The surface this binder covers, on a glycosyltransferase from Algoriphagus, has a stretch of β-strand at its center. Loops flank the strand, and a helix carrying both acidic and basic side chains runs nearby. The binder is a 117-residue nanobody, numbered sequentially along its chain and not by an antibody scheme.

Target sequence: MRKEAIIIFQKNPEKGRVKTRLAADIGEDQALEVYLKLCEICYKTCNSYPADKFLFFDSYLPSDIIPGAEGFQYLIQDAGDLGNKMNEALQRILGKGYEKVVLIGTDCPELTSEHLKQAFEYLEYNDVVLGPALDGGYYLVGVKNKVPEIFDGIPWSTNEVLKKTIKKCTSIGLSYKSLTELSDLDTLDDWNRLKYLIVGNPG

Starting nanobody: EVQLVESGGGLVQTGGSLRLSCTASGSFFSINAAGWYRQVPGTQYELVAGILRYGKIKYEDSVKGRFTISRDNAKNTLYLQMNSLKPEDTGMYYCAGEDEEILGSSWGQGTQVTVSS

At the start, the nanobody's framework residues Y37, Y45, L47 and W107 rest on the target's Y60–S63 loop. CDR2 reaches the target's S59, D78, A79 and E88, while CDR3 meets strand residues L75 and I76 and the helix's R92 and K96. Each step makes one or two replacements in the current lead, the best design so far, and is judged against it. All structures and binding effects here are computed, and none has been tested by experiment.

The first step, S105E in CDR3, is predicted to weaken binding sharply. The small serine sits against the target's L61, and with glutamate the model finds no reliable way to dock the nanobody. A longer, charged side chain is probably hard to accommodate beside that leucine. The starting design remains the lead.

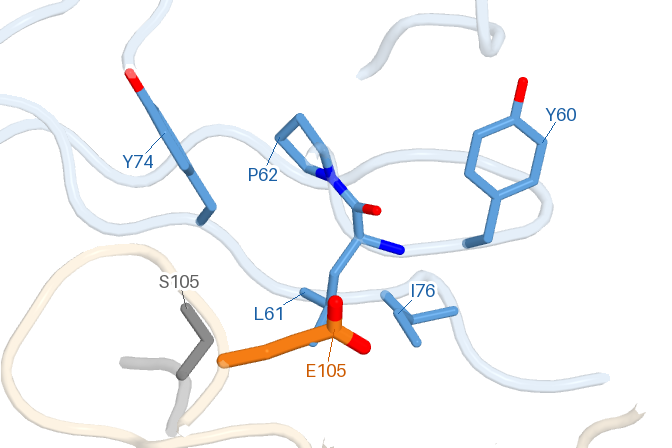
S105E laid onto the earlier pose near target Y60, L61 and P62, with the old side chain gray, the new one orange and target residues blue. Throughout, dashed lines are the polar contacts of just the one model drawn; some don't hold up in repeat predictions, and the text doesn't count them.

G97R, at the base of CDR3, is expected to give a much weaker binder. The glycine only grazes the target's L61, and the arginine variant has no dependable pose. A faint contact need not mean spare room, since glycine may be what lets the surrounding residues approach.

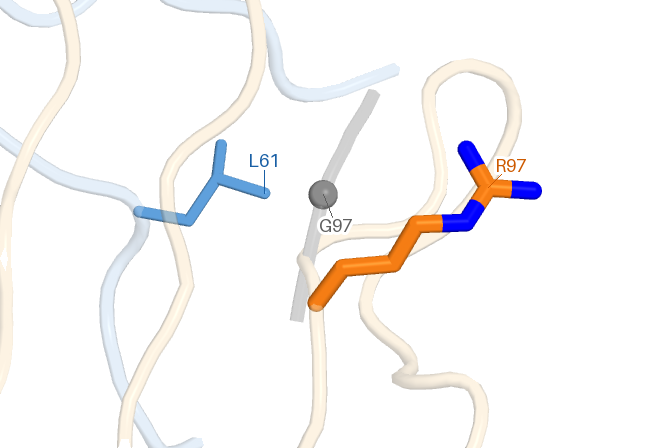
G97R beside target L61.

In CDR2, K56L is predicted to destabilize the complex. The lysine lies against the target's A79, seemingly a reasonable partner for leucine, yet the variant's placement becomes uncertain. Lysine's flexible stem and water-friendly tip may suit this spot better than a branched hydrocarbon.

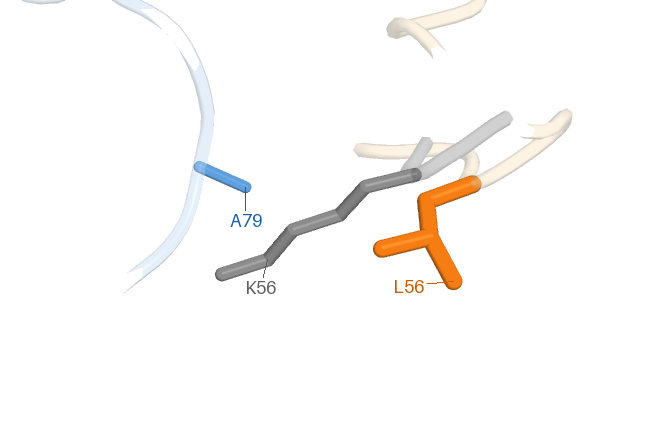
K56L laid onto the earlier pose beside target A79.

Pairing L103F with G104S in CDR3 is predicted to weaken binding. In the lead, L103 nestles against the target's F54 and K96, and G104 brushes strand residues Q73, Y74 and L75. The variant does not settle into a convincing pose. Both replacements add bulk close to the target, and either could be responsible.

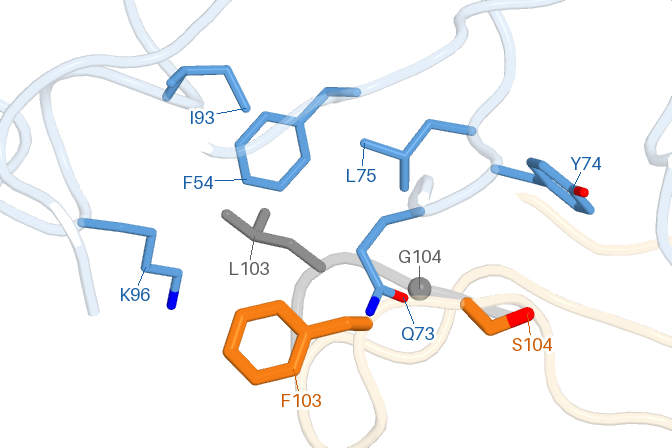
L103F and G104S laid onto the earlier pose near target F54, Q73, Y74, L75 and K96.

With L103Y and G104S, the nanobody is expected to be a far weaker binder, and again it cannot be docked with confidence. This variant differs from the previous one only by a hydroxyl on the ring at 103. The larger penalty suggests that a polar tip fits poorly where leucine met the target's F54 and the stem of K96.

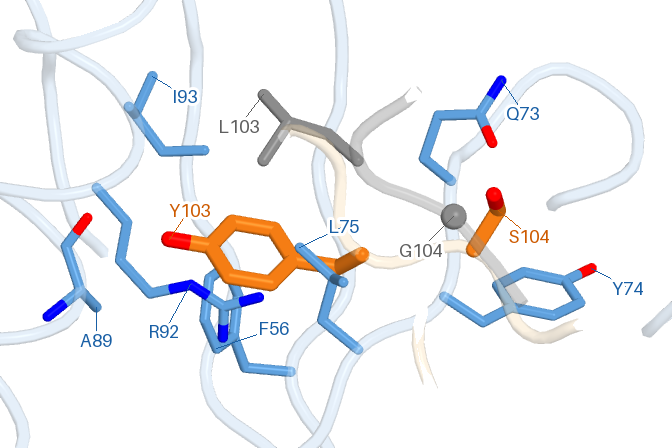
L103Y and G104S laid onto the earlier pose near target Q73, Y74, L75 and R92.

Replacing two CDR3 glycines, through G97H and G104A, is predicted to destabilize the complex severely. Their light contacts with the target's L61 and Q73–L75 give way to an unresolved pose. Crowding or lost backbone freedom could explain this, though the two effects cannot be assigned to one position or the other.

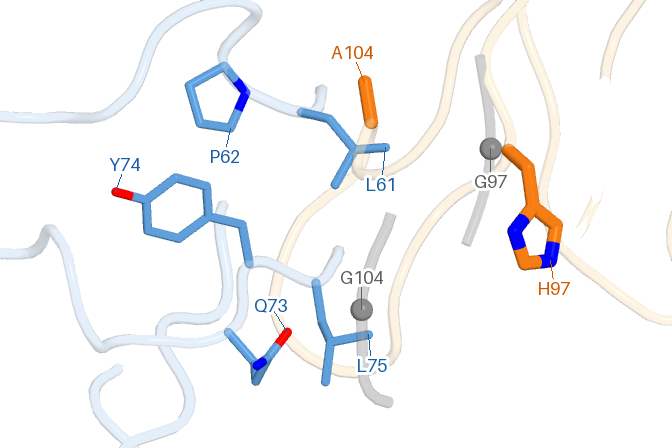
G97H and G104A laid onto the earlier pose near target L61, P62, Q73, Y74 and L75.

K58Q, in CDR2, is predicted to strengthen binding greatly. The lysine hydrogen-bonds to the target's S59, whereas glutamine makes only glancing contact, so the local change does not explain the gain.

More happens in CDR3. The backbones of E100 and I102 now hydrogen-bond to the target's Q73, and E100 trades its backbone bond to the target's K96 for a salt bridge. L103 leaves the target's F54 and K96. The benefit may come from this reseating along the strand, and the variant becomes the current lead.

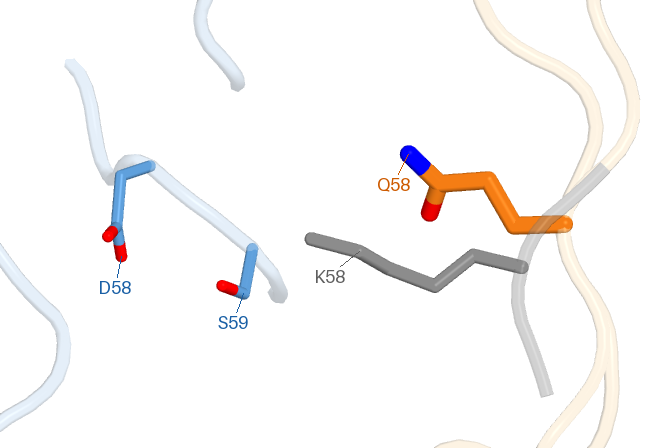
K58Q beside target D58 and S59.

The CDR3 pair G97L and G104M is expected to make a much weaker binder. In the current lead, G97 still just reaches the target's L61, while G104 forms backbone-to-backbone hydrogen bonds with the target's F72 and Y74. No trustworthy pose emerges for the variant. Such pairing needs the two chains close together, which large side chains could plausibly prevent.

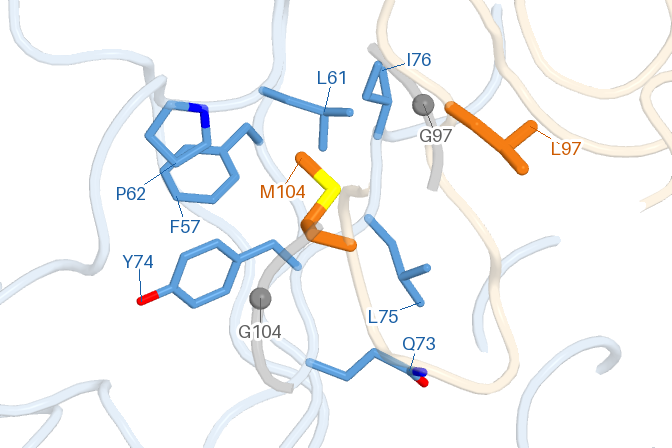
G97L and G104M laid onto the earlier pose near target L61, Q73, Y74 and L75.

A large predicted weakening of binding follows from E100L, also in CDR3. The glutamate forms salt bridges with the target's R92 and K96, and its backbone bonds to Q73. With leucine, the docking is uncertain. Leucine can keep a backbone bond in principle but cannot complement positive charges, so losing the carboxylate is the likely cause.

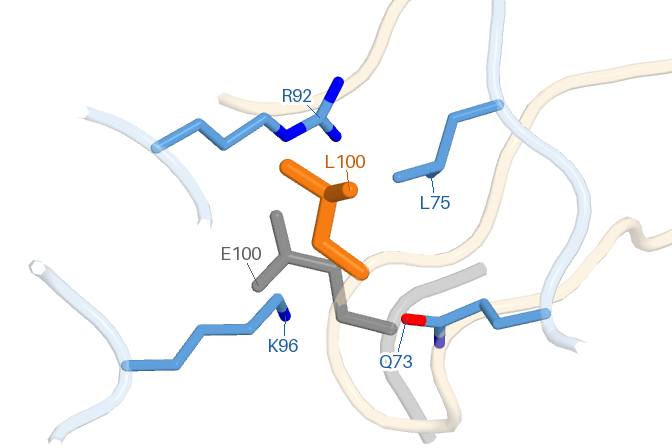
E100L laid onto the earlier pose near target Q73, L75, R92 and K96.

Two CDR1 replacements, F28L and A33S, are together predicted to stabilize the complex. Position 28 makes no lasting contact with the target as either residue. At 33, alanine hardly reaches the target's I76, while serine rests against it.

Elsewhere, the nanobody's N32 gains a hydrogen bond to the target's R92 and E100 packs against the target's K96, though I102 loses its backbone bond to the target's Q73. CDR1 may simply sit better, but neither replacement can be credited alone. Both are carried forward.

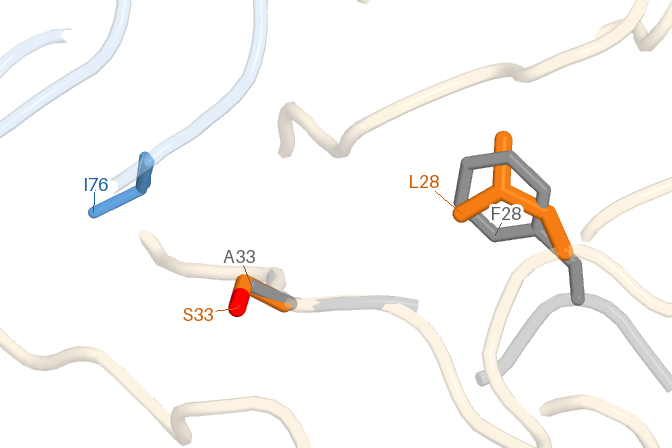
A33S and F28L, with target I76.

Next, CDR2 takes Y54S and Q58K, and the result is expected to be a stronger binder. The tyrosine packed against the target's E88 and hydrogen-bonded to it. Serine instead bonds to the target's D78 through both its hydroxyl and its backbone. At 58, the restored lysine bonds to the backbone of the target's S59, as glutamine had come to do in the lead.

Around them, the nanobody's L52 settles onto the target's D78 and R53 forms a salt bridge with the target's E88, while S33 loses its packing on I76. Removing the ring may let CDR2 draw closer to these acids, although the step does not isolate that effect. This design becomes the current lead.

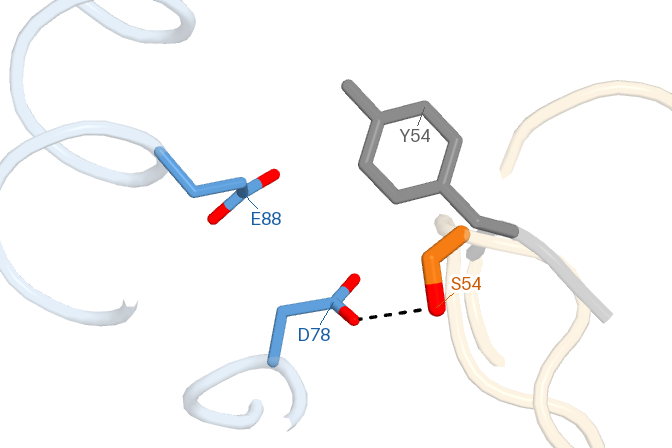
Y54S with target D78 and E88.

Combining K56A in CDR2 with G104S in CDR3 is predicted to weaken binding drastically. The lead has K56 on the target's A79 and G104 paired with the backbone of the target's F72 and Y74, but the variant has no credible pose. Shortening the lysine may cost packing, and serine may disturb the pairing. Their shares are unknown.

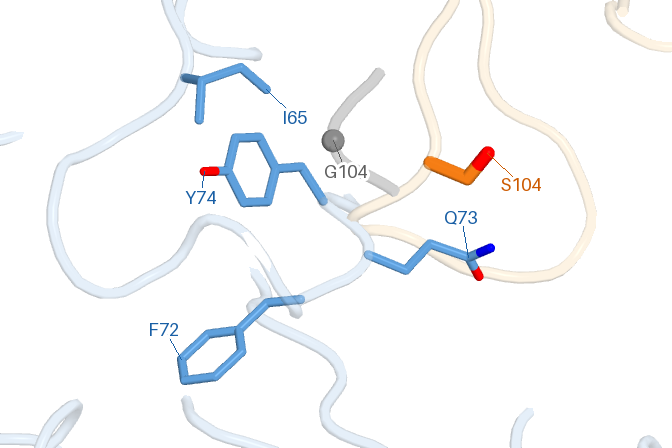
G104S laid onto the earlier pose near target I65, F72, Q73 and Y74.

G104S with its CDR3 neighbor S105A is predicted to destabilize the complex. Here a pose survives, and alanine at 105 packs on the target's L61 just as serine did. S104 leans on the target's Y74 but lacks glycine's backbone bonds to F72 and Y74. The nanobody's L103 takes up a backbone bond with Y74, and E100 loses its own to the target's Q73.

This looks like a shift in how CDR3 pairs with the strand. It points toward position 104, though S105A may contribute.

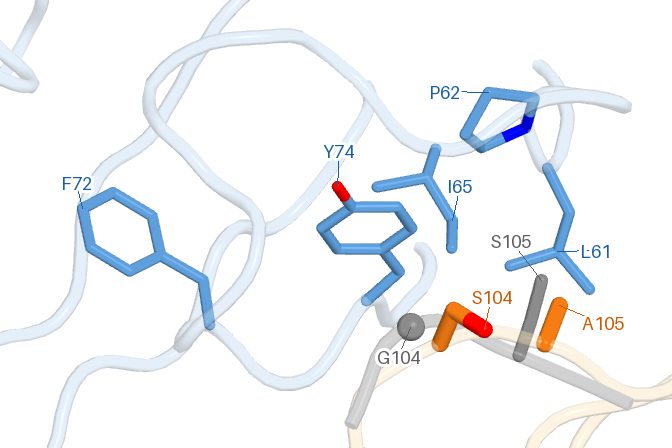
G104S and S105A near target L61, P62, F72 and Y74.

N32G in CDR1 and I102T in CDR3 leave predicted binding essentially unchanged. Glycine gives up asparagine's hydrogen bond to the target's R92, and T102 only skims the target's Q73, to which the backbone of I102 is bonded in the current lead.

The nanobody's E100 loses its Q73 bond and swaps its salt bridge to the target's K96 for a backbone bond. L103 moves from the target's G71 to F54, and R53 gains a backbone bond to the target's D78. The gains and losses appear to balance, and the lead is kept.

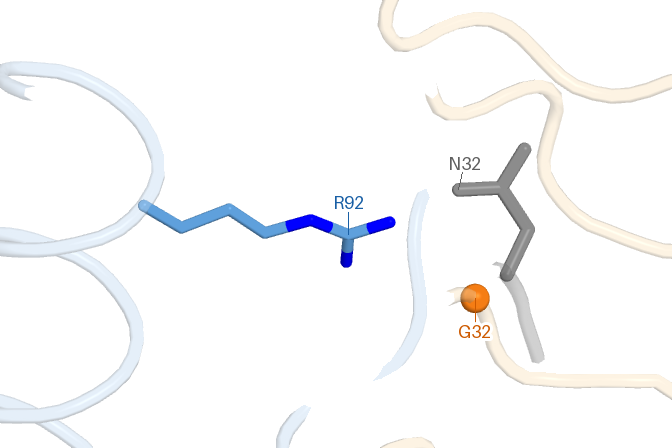
N32G beside target R92.

Back in CDR3, S105N is expected to produce a far weaker binder. Serine's snug contact with the target's L61 gives way to a complex that cannot be modeled reliably. Asparagine is neutral yet fares as poorly as glutamate did, which suggests that size matters here even without charge.

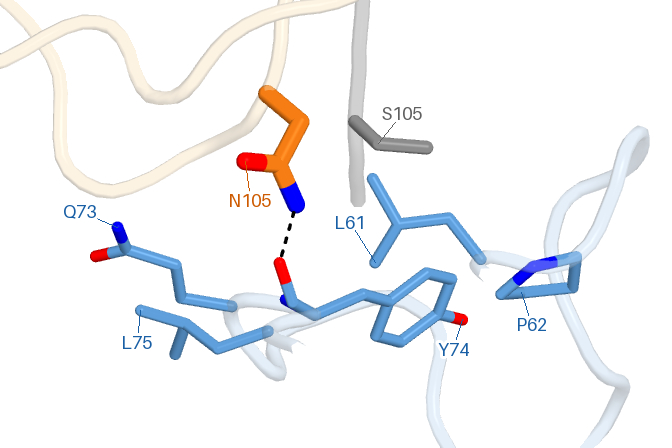
S105N laid onto the earlier pose near target L61, P62 and Y74.

S33G in CDR1 together with K56F in CDR2 is predicted to destabilize the complex substantially. Phenylalanine still lies on the target's A79, as lysine did. Glycine loses serine's faint touch on the target's I76, and the nanobody's N32 no longer bonds to the target's R92. A looser CDR1 could contribute, but these modest contact changes do not fully explain so large an effect.

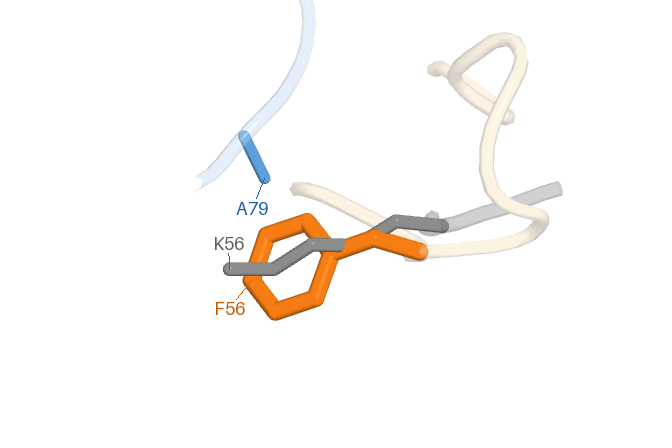
K56F beside target A79.

The best design overall is the lead formed by Y54S and Q58K. It differs from the start by F28L, A33S and Y54S, with position 58 back at lysine. It has a confidently modeled interface and is expected to be a much stronger binder than the starting nanobody.

Final nanobody: EVQLVESGGGLVQTGGSLRLSCTASGSLFSINSAGWYRQVPGTQYELVAGILRSGKIKYEDSVKGRFTISRDNAKNTLYLQMNSLKPEDTGMYYCAGEDEEILGSSWGQGTQVTVSS

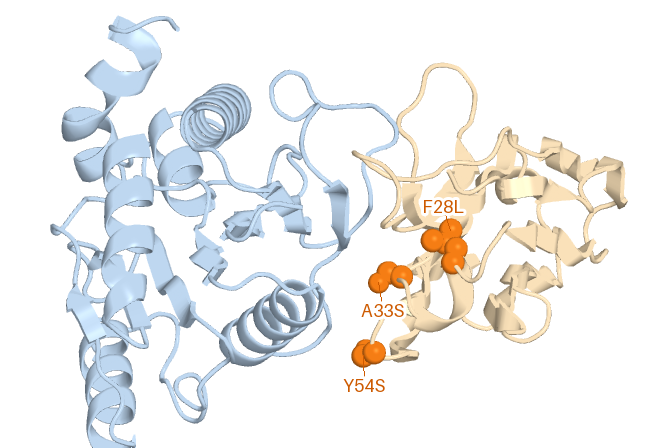
The final complex, with the target pale blue, the nanobody pale orange and the side chains that differ from the start as orange spheres.

The predictions favor a binder whose CDR3 backbone lies close along the target's F72–Y74 segment, with glycine at 104 and a little further back at 97. They also favor acidic side chains facing the helix: E100 pairs with the target's R92 and K96, and E98 with R92. On the target's Y60–S63 loop, the framework aromatics Y37, Y45 and W107 provide packing, though they were never varied, and position 105 needs to stay small beside L61.

In CDR2, the favored arrangement has a small hydrogen-bonding residue at 54 for the target's D78, arginine at 53 for its E88, and lysine at 56 over its A79. Position 58 accommodates lysine or glutamine, depending on the rest of the design. In CDR1, L28 and S33 are favored as a pair.

The changes to avoid are a side chain at 97 or 104, anything larger than serine at 105, and a hydrophobic replacement for E100 or K56. Aromatic rings at 103 also look unpromising, although they were tried only alongside G104S. On this surface, the predictions reward close backbone contact and well-matched polar groups more than added bulk.